Designing a minibinder against carbonic anhydrase

The target is carbonic anhydrase from Candidatus Portnoybacteria, possibly a single domain of it.

Target sequence: MNTYAHKPPQAIVLSCIDFRFHEKLKDELKKEKINSFDLLCLAGGAKNLASPSKKIYQQIVIDNIKLAQKLHKIKMVVLCNHIDCGAYLPVGALALPKPTTKRRLAKAGGGSSQFKNIEKEIKFHQAELKKAENLIKKLFPDLRIKVVLLE

Starting binder sequence: QQFANLDDLYEAILQQLREDGEFSYEADQKLRMLLYNFADDGDDMNEVMQKILDDEEADDDEDPEVRAQIAAIKRAIRQLLQ

Here is the predicted structure of the unmutated complex.
């Protein structure tokens, strides 16, 4: 079957649904010379591999990578997280701000309120991306992996 | 000091949470956020644990599930410090 009568894409990209980062993702991929790719957008991006809130979310990502490998012949996976990611907040944290608690809401332009500063948030996401990378290396030893953190 | 690095501390606290019957993916995520938020360069792991125990702002979180997770994590840390 050839429902894609064109060149294979270079990669499948796992990224978050957060609209603020779509252009930043494209810009970063362009810098990496990745101009054709399948895009899998799930809230939390690589969180779904590293620390999924439900096992099914991880399986969905794995199954989509398998499909892209089989049908689209991709040779690379891009794992992408971003600063100020709402998927890492507890349920209900974004419902209403509360004046009596330390700011647990995302700060405007400065990252998530769950971290004391941006440096700590970056280190957290780097650790998440490393866990996701290790899983993909184990499950897909023939695929190249690139890790991206969008700020 | 009983733990050489943050990864070893994380695994020890996570194991204690499992033994306490308090494990969940949400508790795991909260634990990792606490460790990265409170660990500073040069801290030994006992200092990191004490910083988490000393933080009272998380005890007042509006979300009762988060409060329970924090309480469980603190109980696990107290057991490791004995």
């Amino acid at each position: 079957m050839n429902t894609y009568a064109h060149k294979p894409p270079q990669a499948i990209v796992l990224s978050c649904i957060d609209f603020r980062f779509h252009e930043k993702l494209k810009d970063e991929l362009k810098k990496e010379k990745i101009n054709s790719f399948d895009l899998l957008c799930l809230a939390g991006g690589a969180k779904n591999l590293a620390s999924p809130s439900k096992k099914i979310y991880q399986q969905i990502v794995i199954d989509n990578i398998k499909l892209a490998q089989k049908l689209h012949k991709i040779k690379m996976v891009v794992l992408c997280n971003h600063i100020d990611c709402g998927a890492y907040l507890p349920v209900g944290a974004l419902a209403l701000p509360k004046p009596t608690t330390k700011r647990r809401l995302a700060k405007a332009g400065g990252g998530s309120s769950q971290f004391k500063n941006i440096e700590k948030e970056i280190k957290f996401h780097q650790a998440e991306l490393k866990k996701a990378e290790n899983l993909i290396k184990k499950l897909f030893p023939d695929l190249r992996i690139k890790v991206v953190l969008l700020e | 000091q009983q733990f050489a690095n943050l990864d070893d501390l994380y695994e020890a606290i996570l194991q204690q949470l499992r033994e306490d019957g308090e494990f969940s993916y949400e508790a795991d995520q909260k634990l990792r956020m606490l460790l990265y938020n409170f660990a500073d360069d040069g801290d030994d792991m006992n200092e990191v644990m004490q910083k988490i125990l000393d933080d009272e702002e998380a005890d007042d979180d509006e979300d009762p599930e988060v409060r329970a997770q924090i309480a469980a994590i603190k109980r696990a840390i107290r057991q490791l410090l004995q």

All structures and binding changes here are computed predictions, not laboratory measurements.

Q: The binder's Lys30, in helix 2, only grazes target Gln114. Is K30D predicted to damage binding?

A: It is; binding suffers, and the variant has no reliable modelled placement. So faint an original contact does not explain the loss. The starting design remains the baseline.

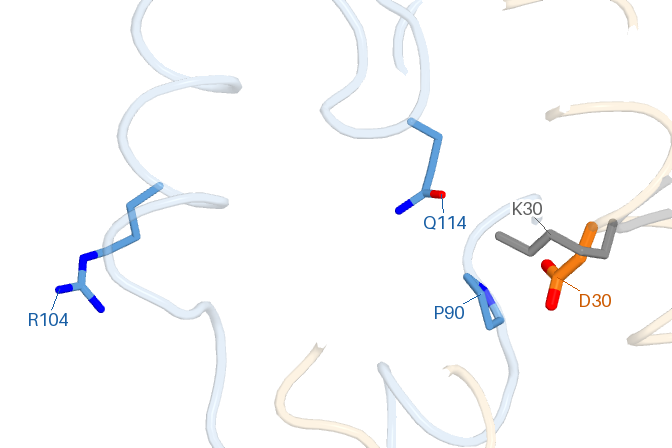
K30D near target Pro90, Arg104 and Gln114, with the old side chain gray, the new one orange and target residues blue. Each close-up shows one of several predicted models, with close polar atoms joined by dashes; the text goes by what most predictions agree on, which may be fewer bonds.

Q: The binder's loop residue Asp63 brushes target Pro90 and Val91. Would D63L change predicted binding?

A: Yes, it strengthens it. Leucine rests against target Gly92 and Leu96, and this largely nonpolar loop probably suits a hydrocarbon better than a charge. D63L joins the baseline.

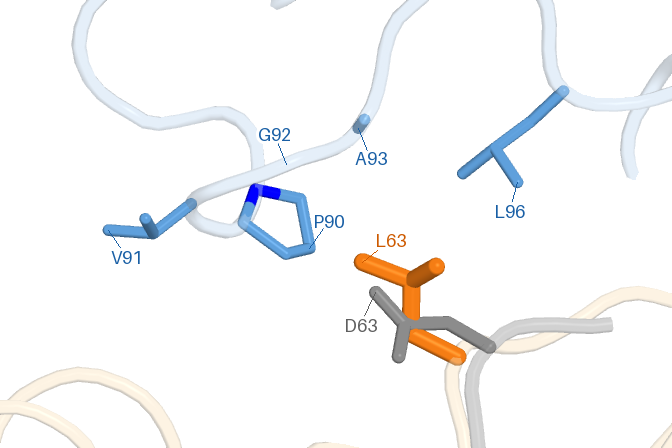
D63L beside target Pro90, Val91, Gly92, Ala93 and Leu96.

Q: The binder's loop residue Asp55 forms salt bridges with target Lys102 and Arg103. Does D55W compromise predicted recognition?

A: Yes, it does. Tryptophan meets target Pro97, the binder shifts, and its Leu63 leaves target Leu96. The new contact apparently cannot repay the lost charge pairing.

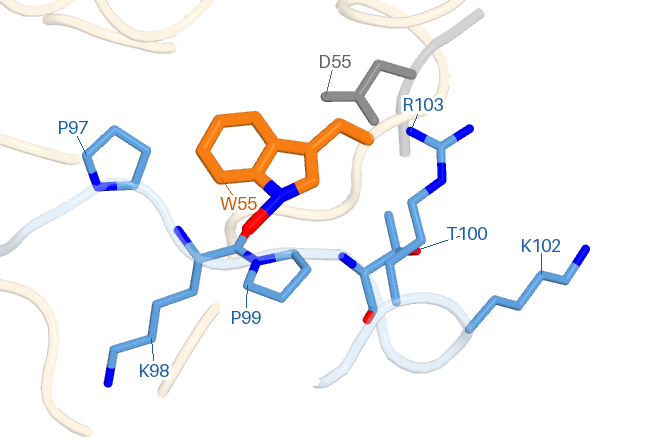
D55W with the target loop from Pro97 to Arg103.

Q: In the binder's loops, Ala39 hydrogen-bonds through its backbone to target Lys120, and Glu57 now just skims target Lys102. Is A39M/E57W predicted to bind more tightly than the baseline?

A: Yes, and both swaps are carried forward. Met39 keeps the backbone bond, while Trp57 lies against target Lys102, Gln114, Phe115 and Lys116. Binder Tyr25 gains hydrogen bonds to target Lys47 and the Ser51 backbone, and binder Asp55 pairs with target Lys116. The broad ring plausibly helps, though this variant cannot separate the swaps.

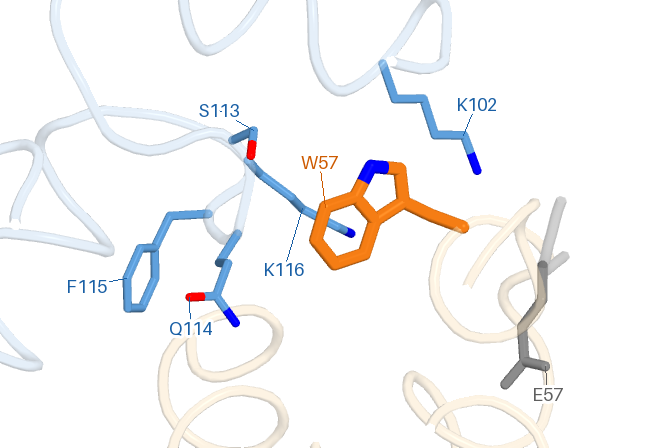
E57W near target Lys102, Gln114, Phe115 and Lys116, with the old binder overlaid on the new pose.

Q: The binder's Met33, in helix 2, nestles among target Tyr88, Gln114, Phe115 and Phe124. Where does M33K land in the predictions?

A: Below the baseline. Lysine keeps much of the packing and hydrogen-bonds to target Gln114 and the Tyr88 backbone, but binder Gln29 trades its own bond to that backbone for one to target Ser51. Burying a charge among aromatic rings likely costs more than the new bonds return.

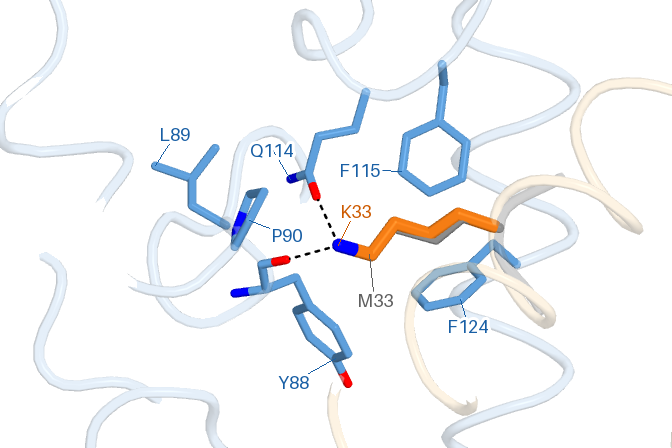
M33K among target Tyr88, Gln114, Phe115 and Phe124.

Q: The binder's Tyr36, in helix 2, lies against target Lys123, Phe124 and Ala127. Is Y36W expected to keep, gain or lose binding?

A: It is likely to lose binding. Tryptophan touches the same residues, so the contacts offer no explanation. The larger ring may simply fit less well.

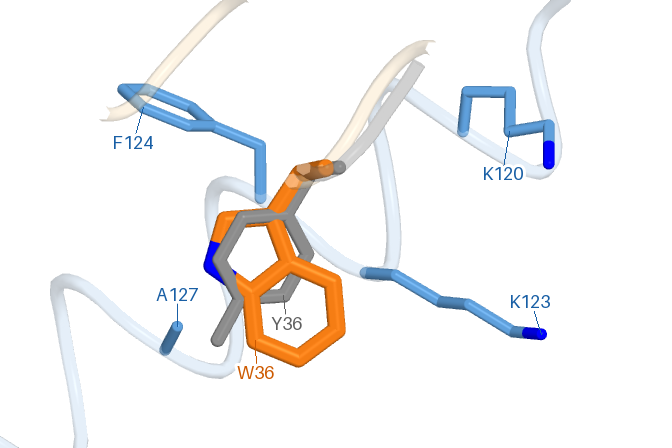
Y36W with target Lys120, Lys123, Phe124 and Ala127.

Q: The binder's Asn37, in helix 2, hydrogen-bonds to the backbone of target Gln114 and Lys116 and touches Phe115 and Lys116. Does N37R damage predicted binding?

A: It does, severely, leaving no trustworthy bound arrangement. A short amide can both donate and accept backbone hydrogen bonds, a fit that a longer, charged side chain probably cannot reproduce.

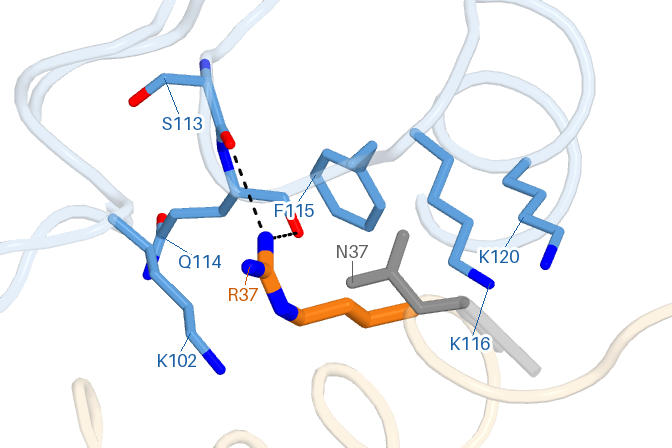
N37R near target Gln114, Phe115, Lys116 and Lys120.

Q: The binder's loop residue Glu62 forms a salt bridge with target Arg103. Would E62L bind any differently from the baseline?

A: Yes, far more weakly in the prediction. Leucine contacts target Pro90 instead, and the binder shifts. Despite new contacts from its Glu26, Asp28 and Gln29, its Tyr25 loses hold of target Lys47, Ser51 and Ser53. The acid may help position the whole binder.

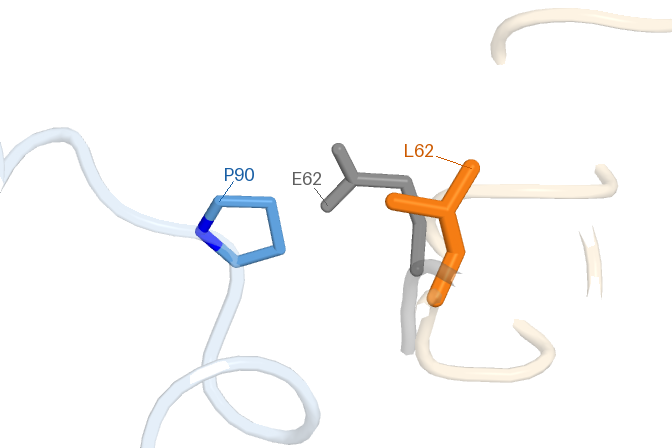
E62L near target Pro90, with the old binder overlaid on the new pose.

Q: The binder's Leu63 sits against target Gly92, Ala93 and Leu96. Does L63E compromise recognition?

A: Yes, predicted recognition falls sharply. Glutamate hardly reaches target Gly92, and binder Asp55 and Trp57 lose contacts around target Lys116. As with the original aspartate, an acid seems ill suited to this nonpolar patch.

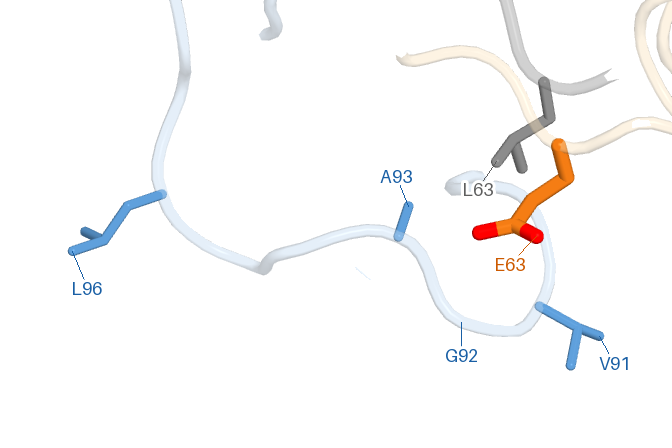
L63E beside target Val91, Gly92, Ala93 and Leu96.

Q: The binder's Arg32, in helix 2, pairs with target Glu128 close to the like-charged Lys131, and its loop residue Asp60 grazes target Lys102. Is R32S/D60Y predicted to bind more tightly?

A: No; binding is weaker. Ser32 only brushes target Phe124 and Lys131, Tyr60 finds no lasting partner, and binder Gln29 loses its bond to the target backbone. Losing the Glu128 salt bridge may outweigh any relief from repulsion, but neither swap is tested alone.

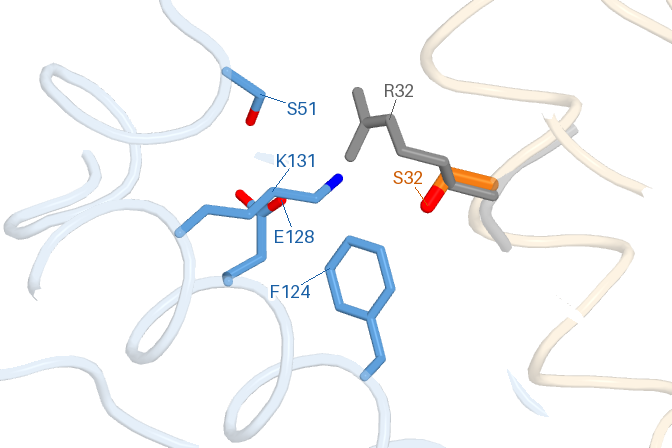
R32S with target Ser51, Phe124, Glu128 and Lys131.

Q: The binder's Gln29, in helix 2, hydrogen-bonds to the backbone of target Tyr88, while its Leu63 covers target Gly92, Ala93 and Leu96. Where does Q29K/L63Y land?

A: Far below the baseline in predicted binding. Lys29 leans on target Tyr88 and bonds to the Leu89 backbone instead. Tyr63 keeps target Gly92 and Ala93 but misses Leu96, and binder Tyr25 loses contacts with target Ser51 and Pro52. Either swap could be responsible.

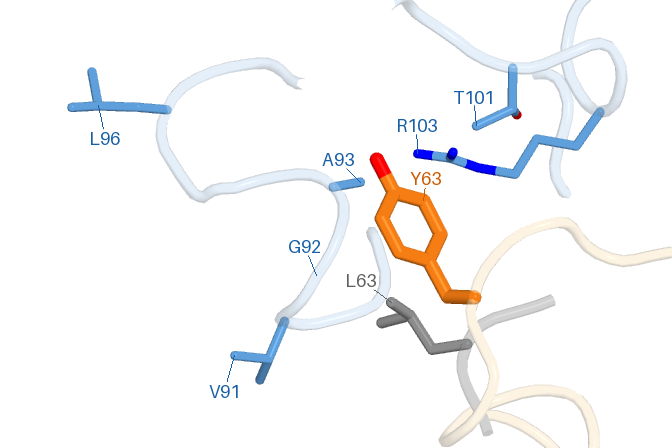
L63Y near target Gly92, Ala93, Leu96 and Arg103.

Q: The binder's Trp57 spans target Lys102, Gln114, Phe115 and Lys116. Is W57F expected to keep, gain or lose binding?

A: It is likely to lose binding. Phenylalanine makes no persistent contact, and the binder's Tyr25 and Asp55 lose bonds to target Ser51 and Lys116. With Met39 still present, this suggests that tryptophan itself contributes, probably through its larger surface.

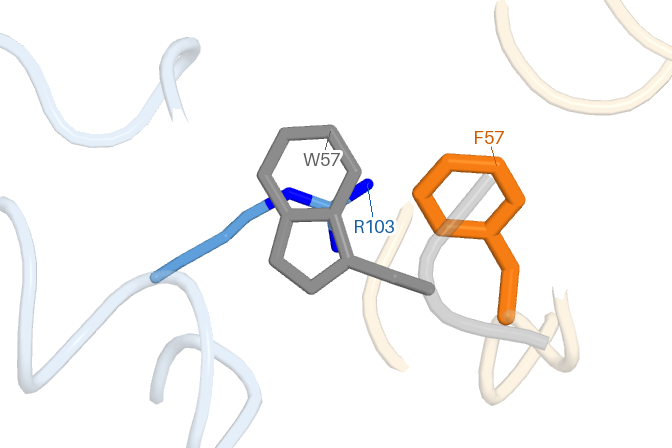
W57F with target Arg103, the old binder overlaid on the new pose.

Q: The binder's Tyr25, in helix 2, hydrogen-bonds to target Lys47 and the Ser51 backbone and rests on Pro52 and Ser53. Is Y25F predicted to damage binding?

A: It is; binding suffers. The ring stays on target Pro52 and Ser53, but the hydrogen bonds vanish, as does binder Asp55's bridge to target Lys116. The hydroxyl appears to be a useful anchor.

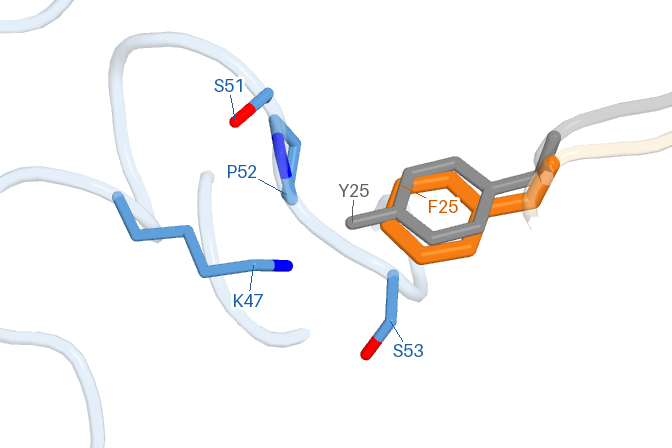
Y25F with target Lys47, Ser51, Pro52 and Ser53.

Q: The binder's Glu62 pairs with target Arg103. Would E62K change predicted binding?

A: Yes, it weakens it greatly. Lysine merely skims target Leu96. The binder's Asp28 and Gln29 gain polar contacts, but its Tyr25 loses its hydrogen bonds and its Asp55 leaves target Lys116. Since leucine also fares badly, the missing negative charge is the likely common cause.

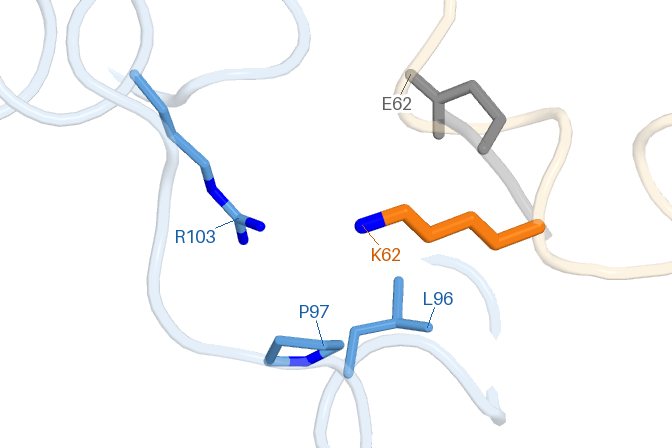
E62K near target Leu96, Pro97 and Arg103.

Q: The binder's Tyr36 covers target Lys123, Phe124 and Ala127. Does Y36T compromise predicted recognition?

A: Yes, it does. Threonine touches target Lys123 and Phe124 but not Ala127, and binder Asp55 moves from target Lys116 to Lys102. The small side chain probably covers too little of this helix.

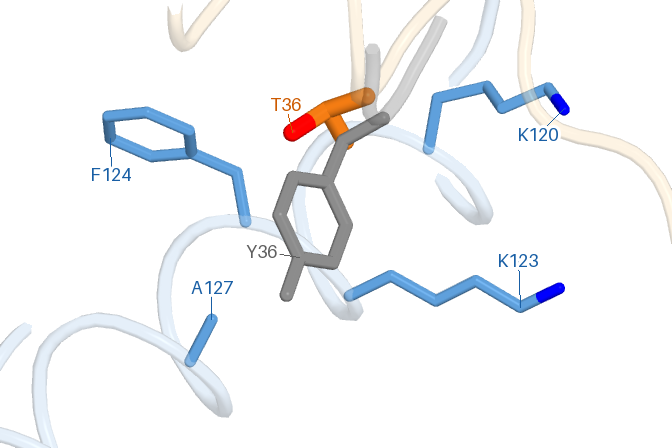
Y36T with target Lys120, Lys123, Phe124 and Ala127.

Q: At that same binder tyrosine, facing target Lys123, Phe124 and Ala127, does Y36D bind more tightly than the baseline?

A: No; predicted binding is much weaker, and the binder's placement becomes uncertain. Despite the nearby target lysines, this site seems to favor a well-sized nonpolar surface over an acid.

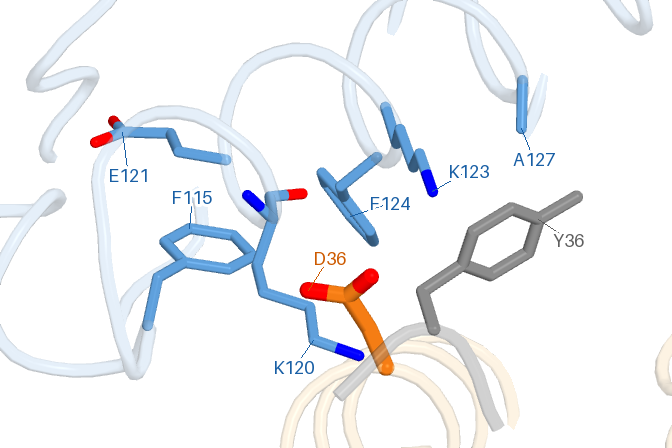
Y36D near target Lys120, Glu121, Lys123, Phe124 and Ala127.

Q: The binder's Glu65, in helix 4, has no lasting contact with the target. Where does E65R land in the predictions?

A: Above the baseline, which now takes it on. Arginine hydrogen-bonds to the backbone of target Val91, as does binder Glu26. Arginine's reach and hydrogen-bond donors likely let it engage a carbonyl that glutamate cannot.

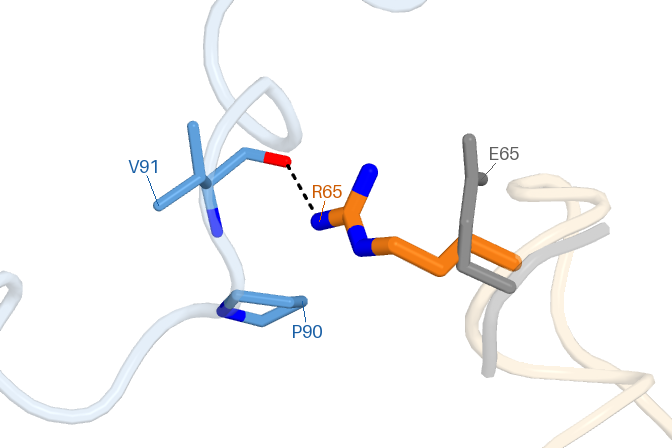
E65R beside target Pro90 and Val91.

Q: The binder's Asn37 bonds to the backbone of target Gln114 and Lys116, and its Leu63 now touches target Pro90, Gly92 and Leu96. Is N37E/L63T expected to keep, gain or lose binding?

A: It is likely to lose a great deal, with no dependable pose left. The swaps cannot be separated, but each removes a residue whose replacement alone was already costly.

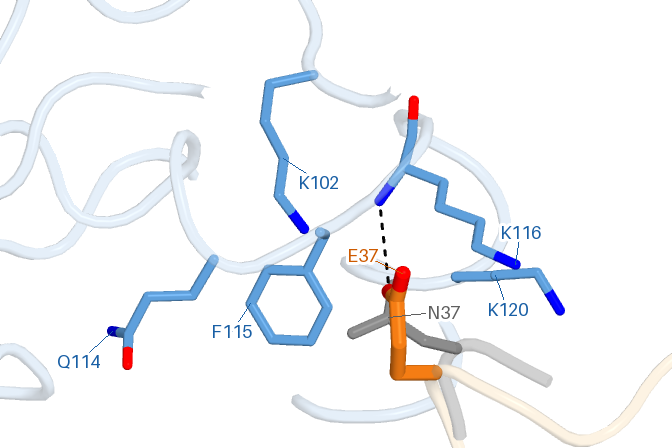
N37E near target Lys102, Gln114, Phe115, Lys116 and Lys120.

The best design overall carries A39M/E57W/D63L/E65R. It is predicted to bind far better than the start, with a confidently modelled interface.

Final binder sequence: QQFANLDDLYEAILQQLREDGEFSYEADQKLRMLLYNFMDDGDDMNEVMQKILDDEWADDDELPRVRAQIAAIKRAIRQLLQ

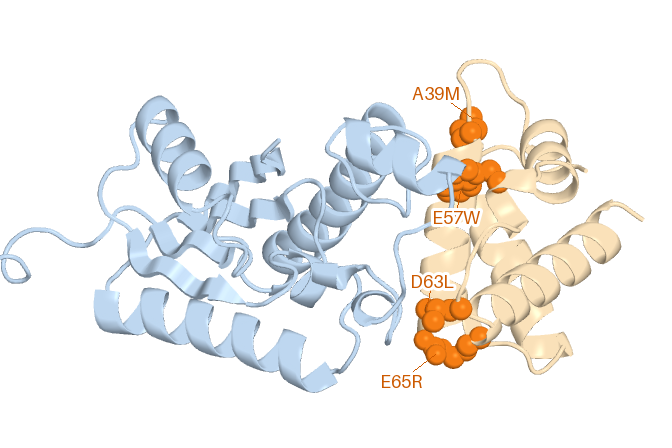
The final complex, with the target pale blue, the binder pale orange and the changed side chains as orange spheres.

Along binder helix 2, the predictions favor Tyr25 with its hydroxyl toward target Lys47 and Ser51, uncharged Met33 among the target's aromatic rings, Tyr36 against target Phe124, and compact Asn37 on the backbone of target Gln114 and Lys116. Binder Gln29 and Arg32, which engage target Tyr88 and Glu128, look worth keeping, though each is changed only alongside another swap.

Beyond that helix, they favor tryptophan at binder position 57 over target Gln114 to Lys116, leucine at 63 by target Gly92 and Leu96, and arginine at 65 reaching the target Val91 backbone. Acidic binder loops complement the target's positive charges: Asp40, Asp41, Asp55 and Asp61 finally pair with target Lys120, Lys123, Lys116 and Arg103, respectively. Binder Glu62 is also favored, although Asp61 holds its former partner in the final model.

The predictions argue against charges on the nonpolar patches at binder positions 33, 36 and 63, lengthening Asn37, resizing the rings at 36 and 57, placing aspartate at 30, or giving up the acids at 55 and 62 for nonpolar contacts.